# Mutating a nanobody against streptococcal acyl carrier protein

Target, acyl carrier protein from Streptococcus: MTKEDILAKMQKMIVEQLGEDDIEVTMDTNFKDDLGADSITLTEFVINVEDEFDLEILDEEVEDVRTMGQMVDYLYEKTK

Starting nanobody: EVQLVESGGGLVQAGGSLRLSCVASGIIPEDNLLAWYRQPPGNERDWVATIRGERLRSADSVKGRFTVSRDNAKNTLYLQMNSLEPEDTATYYCWDFDRKIWGQGTLVTVSS

Folding the sequences together gives this model.
């Protein structure tokens, strides 16, 4: 998958999770500052990503992730 | 309205085991994402484990020691806790991500 394909999947997933159709995400979108995600919201998103990509994501692998682009980069390396 | 009720907490010595139960007052769909969280004294609530269908996930700090499971016939979520340590002392809560409901919590105290 390309990074553009992964970002499109992330957009679809976060829109569905938050229930807000007019959210547009970029590589620079910040989960907390731009989307208002709290820790419970982020936990749910990570679990949904694991299910979508059939991955096991360790807490330490994503503990420093703050932006959508960081998640996309992580997923790109895991699915290449 | 569906309610979640935790039970099974108590005082246990380090190295011991407990099984927590979370009983739902109604049917929870199998594809709902259900979780155990815990709140140590003086700290924020931390994620412990989740189950959705047959997919289980647990926090790194409890991997290999805690197991989440579900009995759909009893509308009950379980947390089997083994090799307990004093740092596992917390109030344990069940949470339904889809319904956005918490249980009341059950206190687990692990003594050294």

The site has a hydrophobic end and an acidic end. At the first, binder Y37, W95, F97 and W102 surround target I40, while binder W47 meets target T43 and binder L33 and T50 meet target I47. At the second, binder R52, R55 and R57 in CDR2 pair with the carboxylates of target E50, D51 and D59.

Nothing here has been assayed: all structures and effects on binding are a model's predictions. Each variant is made from the template, the best design so far. Residues belong to the binder unless marked as the target's, and numbering is sequential rather than by an antibody scheme.

## Variant 1: A59P and F97L

A59 only grazes target D59, while F97 in CDR3 lies against target I40 and E44. Predicted affinity falls sharply. The model cannot place the variant reliably; leucine may cover the patch less fully, or proline may distort the backbone.

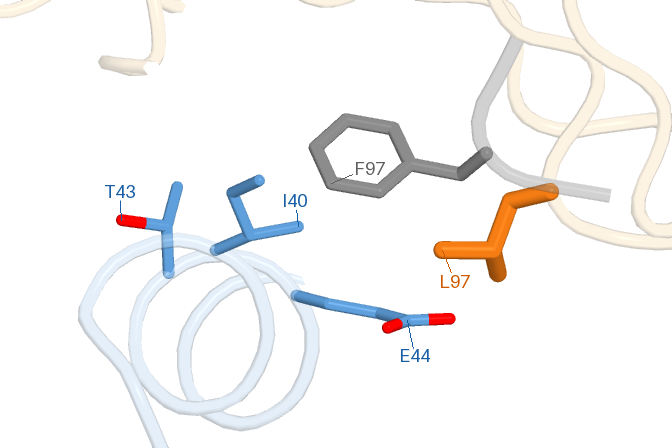
F97L beside target I40, T43 and E44, with the old side chain gray, the new one orange and target residues blue. Only one of the repeated predictions is pictured each time, with dashes for its possible hydrogen bonds; the text goes by what most predictions agree on, which may be fewer bonds.

## Variant 2: R57T and F97M

R57 forms salt bridges with target E50 and D59 and a hydrogen bond to the backbone of target I57; F97 covers target I40 and E44. The pair is predicted to impair binding severely, and no dependable complex emerges. Threonine probably lacks the reach and charge to replace arginine.

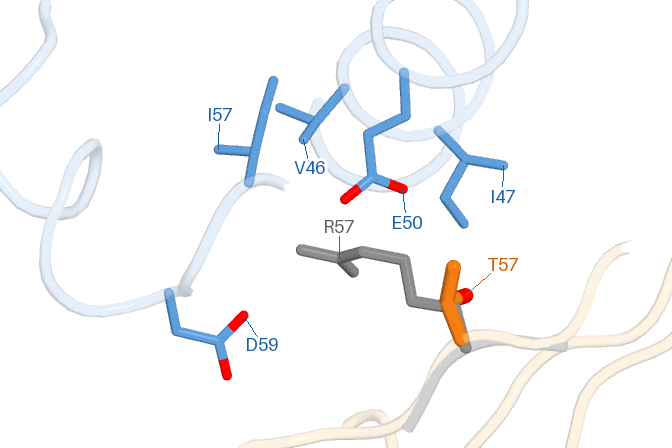
R57T overlaid on the template's pose, near target E50, I57 and D59.

## Variant 3: R55Q, R57T and W95R

R55 pairs with target D51, R57 pairs with target E50 and D59, and W95 rests on target I40. Predicted affinity drops steeply, with no clear binding mode. Both ends plausibly suffer, as charge leaves the acidic region and appears beside a hydrophobic residue.

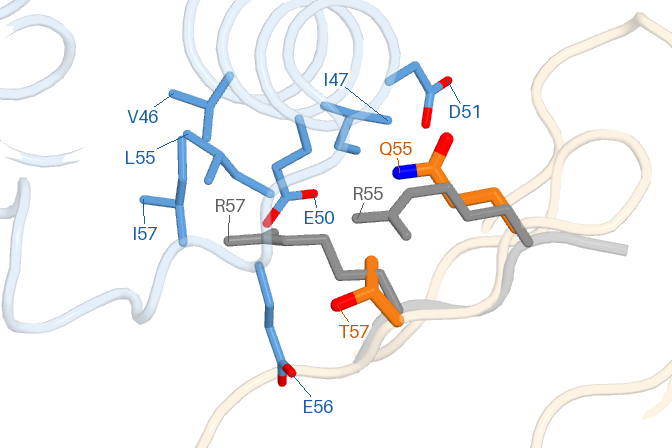
R57T and R55Q overlaid on the template's pose, near target E50, D51 and L55.

## Variant 4: R57K and A59L

R57 spans target E50 and D59, and A59 lightly brushes the latter. These mutations are predicted to improve binding, and both enter the template.

K57 keeps the salt bridge to target E50 and the bond to the backbone of target I57, but gives up the bridge to target D59. L59 remains a marginal contact. D60 no longer sits close to target E60, so reduced repulsion may contribute, though neither mutation can be credited alone.

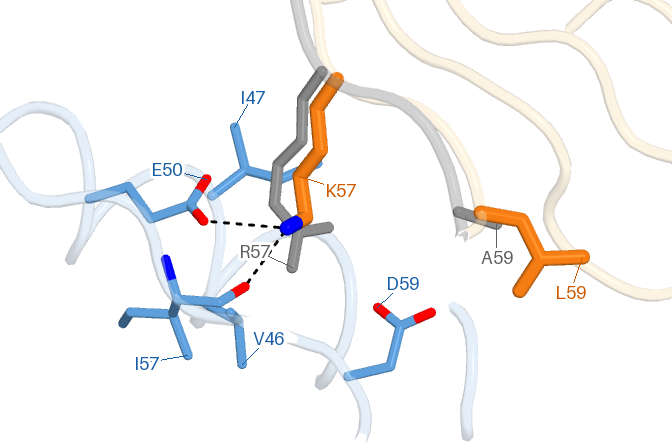
R57K and A59L beside target E50, I57 and D59.

## Variant 5: L59A and D98R

L59 just reaches target D59, and D98 has no lasting contact with the target. Predicted affinity falls. A59 is similarly peripheral and R98 finds no partner, but D60 loses a hydrogen bond to the backbone of target D59. Leucine may help position its neighbor, although D98R could also be responsible.

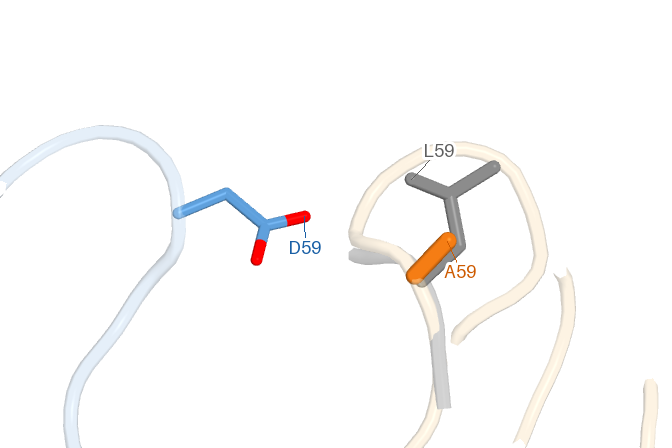
L59A beside target D59.

## Variant 6: T50Y and K57H

T50 touches target I47, while K57 holds target E50 and the backbone of target I57. The variant is predicted to impair binding.

Y50 retains target I47 and hydrogen-bonds to target E50; H57 bonds to target E50 and E56. However, lysine's salt bridge and backbone bond disappear, as do contacts from L33, Y37 and D60 to target E44, I40 and D59, respectively. The new hydrogen bonds apparently do not repay these losses.

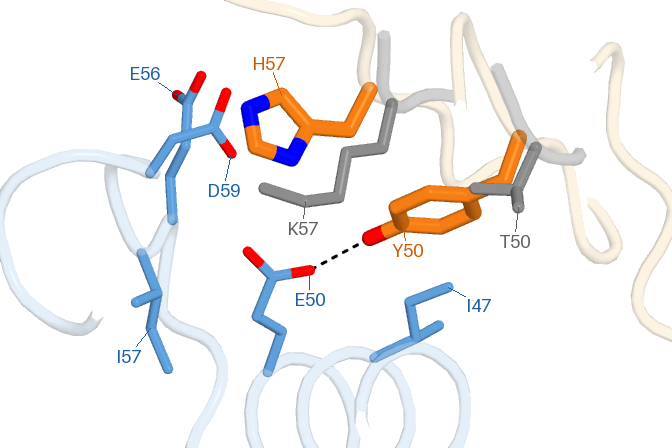
K57H and T50Y beside target I47, E50 and E56.

## Variant 7: E30D and K57R

E30 in CDR1 makes no stable target contact, and K57 pairs with target E50. Predicted affinity declines. D30 stays unengaged, and R57 regains its bridge to target D59 while L33 loses touch with target E44. An extra salt bridge thus need not mean a better design, perhaps because it shifts the fit elsewhere.

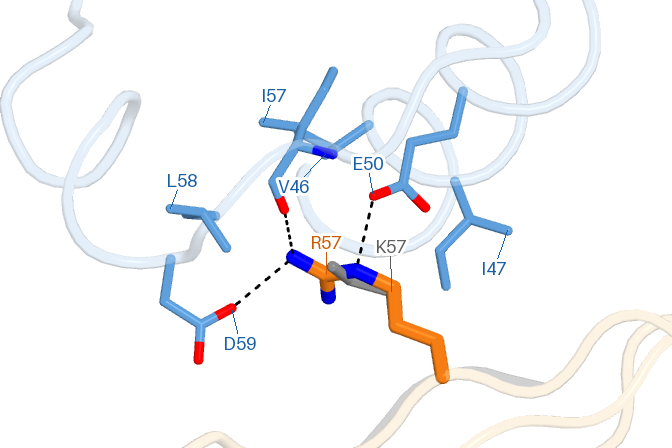
K57R beside target E50, I57 and D59.

## Variant 8: K57I and F97W

K57 supplies a countercharge to target E50, and F97 in this template contacts target I40, T43 and E44. The result is a large fall in predicted affinity, with no trustworthy placement. Isoleucine cannot form a salt bridge, and tryptophan may be too bulky for phenylalanine's space.

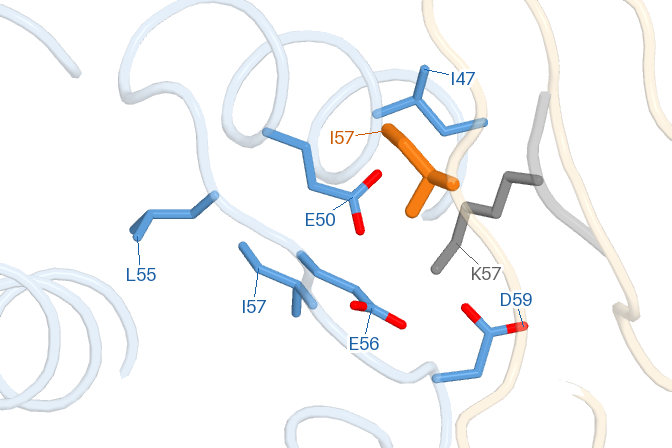
K57I beside target I47, E50 and I57.

## Variant 9: R55Y, W95V and F97H

R55 now bridges target D51 and D54 and bonds to the backbone of target E50 and L55. W95 and F97 both meet target I40. Together, the mutations are predicted to impair binding greatly. The complex is unresolved, but losing a charged anchor along with hydrophobic surface is a plausible cause.

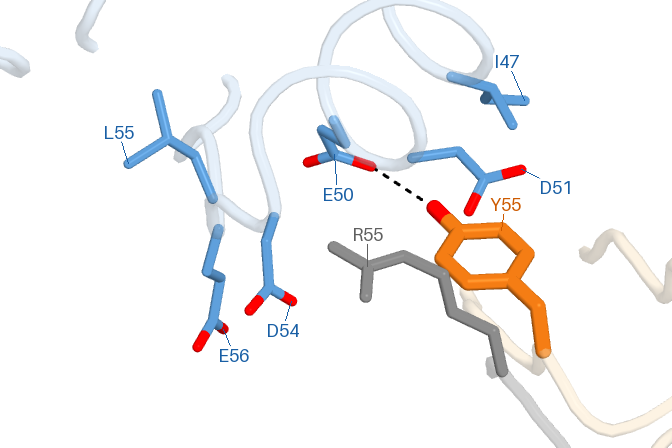
R55Y beside target D51, D54 and L55.

## Variant 10: L33W, K57N and F97R

L33 lies against target E44 and I47, K57 pairs with target E50, and F97 covers target I40, T43 and E44. Predicted affinity plunges, and the model finds no convincing orientation. Crowding at 33, lost charge at 57 and a new charge beside target I40 could each contribute.

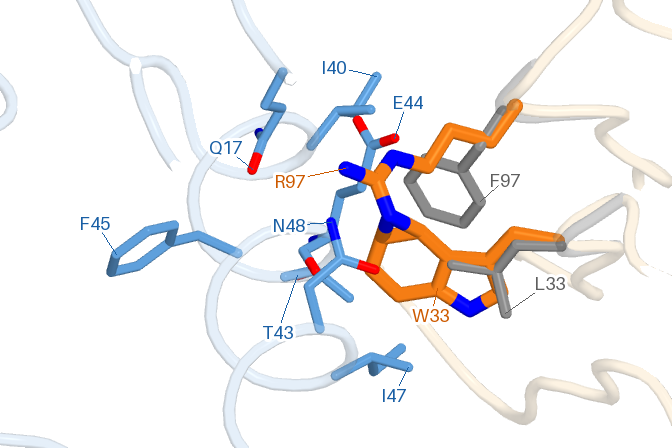
F97R and L33W overlaid on the template's pose, near target I40, E44 and I47.

## Variant 11: R55S and K57Y

R55 and K57 between them form salt bridges to target E50, D51 and D54. Replacing both is predicted to impair binding severely. S55 scarcely reaches target D51, while Y57 rests against target I47 and E50 and hydrogen-bonds to target D51. Neutral contacts seem a poor substitute for positive charge among these clustered carboxylates.

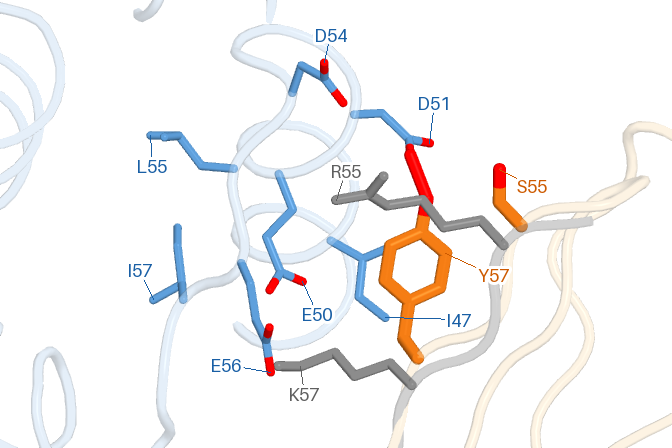
K57Y and R55S beside target I47, E50, D51 and D54.

## Variant 12: R52T and F97M

R52 hydrogen-bonds to target N48 and pairs with target D51; F97 sits over target I40, T43 and E44. Predicted affinity falls far below the template's, leaving no reliable contacts to inspect. Threonine is probably too short for arginine's partners, and methionine lacks phenylalanine's flat face.

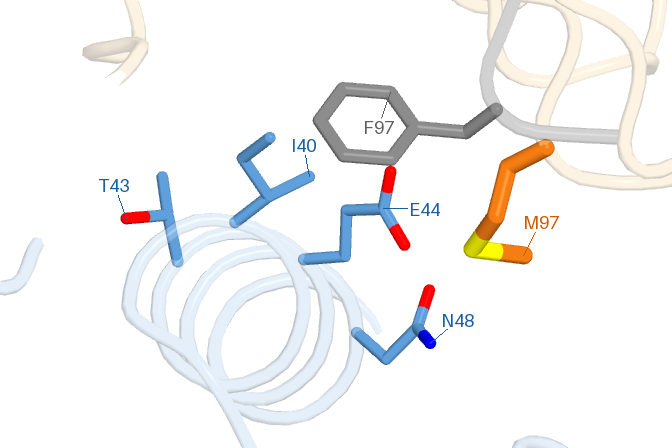
F97M beside target I40, T43 and E44.

## Variant 13: E30D, D31T and G53N

E30 and D31 in CDR1 and G53 in CDR2 have no persistent target contacts. Predicted affinity rises, and all three mutations join the template.

The new residues have no steady partners either, so their contacts do not explain the gain. D31T removes a negative charge, which might ease repulsion from this acidic target, and G53N might restrict loop motion.

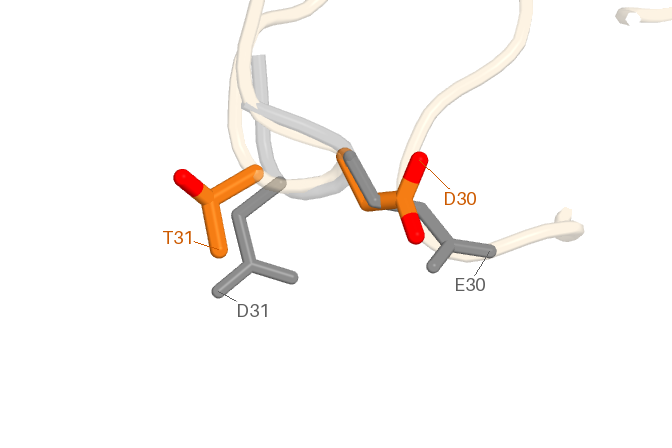
E30D and D31T, with no target residue near enough to draw.

## Variant 14: L33F and K57N

L33 contacts target E44 and I47. K57 now also touches target I47, alongside its bonds to target E50 and I57. The pair is predicted to impair binding heavily, and the docking becomes uncertain. Asparagine is shorter than lysine and neutral, while a ring at 33 may crowd the target helix.

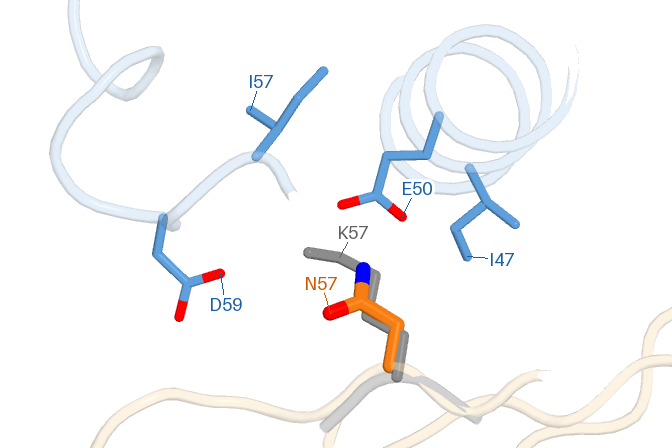
K57N overlaid on the template's pose, near target I47, E50 and I57.

## Variant 15: L33M, T50W and K57W

All three original residues converge on target I47, with K57 also bridging to target E50. Predicted affinity falls steeply, and no credible arrangement is found. Two tryptophans may overfill this space, and neither offsets the carboxylate's charge.

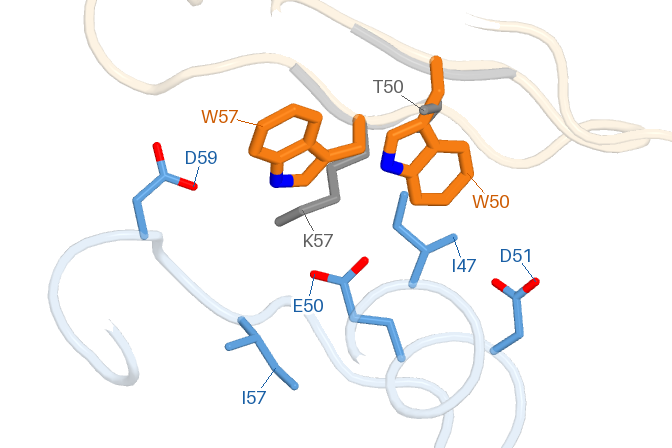
K57W and T50W overlaid on the template's pose, near target I47 and E50.

## Variant 16: L33Y and F97Y

L33 and F97 share target E44 and touch target I47 and I40, respectively. The two tyrosines are predicted to impair binding greatly. With no dependable structure the cause is uncertain, but added bulk or the cost of burying hydroxyl groups could account for it.

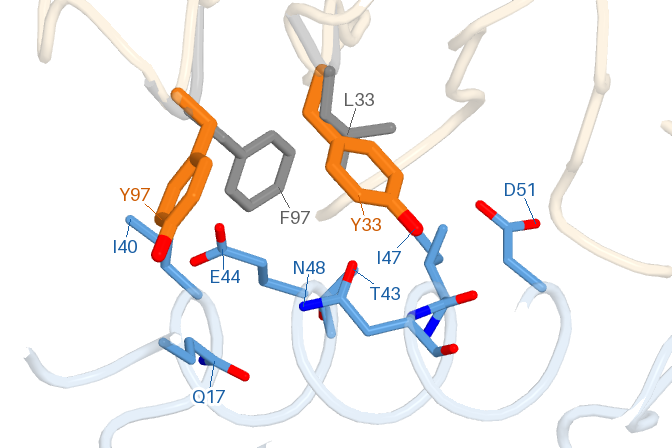
F97Y and L33Y overlaid on the template's pose, near target I40, E44 and I47.

## Variant 17: R55Q, L59G and F97L

R55 bridges target D51 and D54, L59 skims target D59, and F97 covers target I40 and E44. Predicted affinity drops sharply, without a settled binding mode. Lost charge, a looser backbone and a smaller hydrophobic side chain may all play a part.

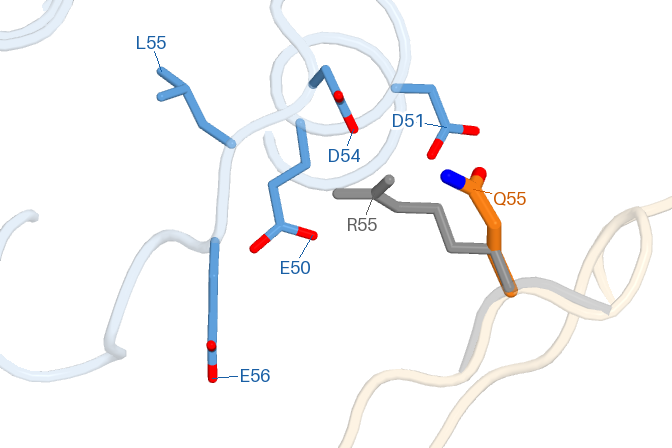
R55Q overlaid on the template's pose, near target D51, D54 and L55.

## The final design

Variant 13 is the best overall, carrying E30D, D31T, G53N, R57K and A59L. Its predicted binding is far better than the starting nanobody's, and the modelled interface is moderately confident.

Final sequence: EVQLVESGGGLVQAGGSLRLSCVASGIIPDTNLLAWYRQPPGNERDWVATIRNERLKSLDSVKGRFTVSRDNAKNTLYLQMNSLEPEDTATYYCWDFDRKIWGQGTLVTVSS

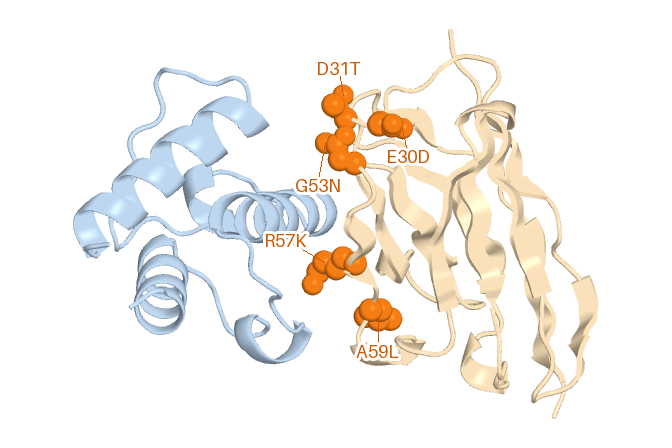
The final complex, with the target pale blue, the binder pale orange and side chains that differ from the start as orange spheres.

## What this target wants from a binder

At the acidic end, the predictions favor long, positive side chains: R52 for target N48 and D51, R55 for target D51 and D54, and K57 for target E50. The latter two also bond to the target's backbone, and framework K63 pairs with target E56 in the final complex. Lysine appears preferable to arginine at 57, although that exchange is never made alone.

At the hydrophobic end, they favor keeping W95 and F97 against target I40, with the modestly sized L33 and T50 against target I47. Framework Y37, W47 and W102 complete this surface, but alternatives there are untested. Away from the core, the favored design has D30, T31, N53 and L59, whose separate contributions are unknown.

The predictions argue against neutral residues at 52, 55 or 57, aromatic rings at 33 or 50, and replacing W95 or F97. Every variant with such a mutation has lower predicted affinity than its template, but each carries more than one mutation, so the overall pattern is firmer than the verdict on any single substitution.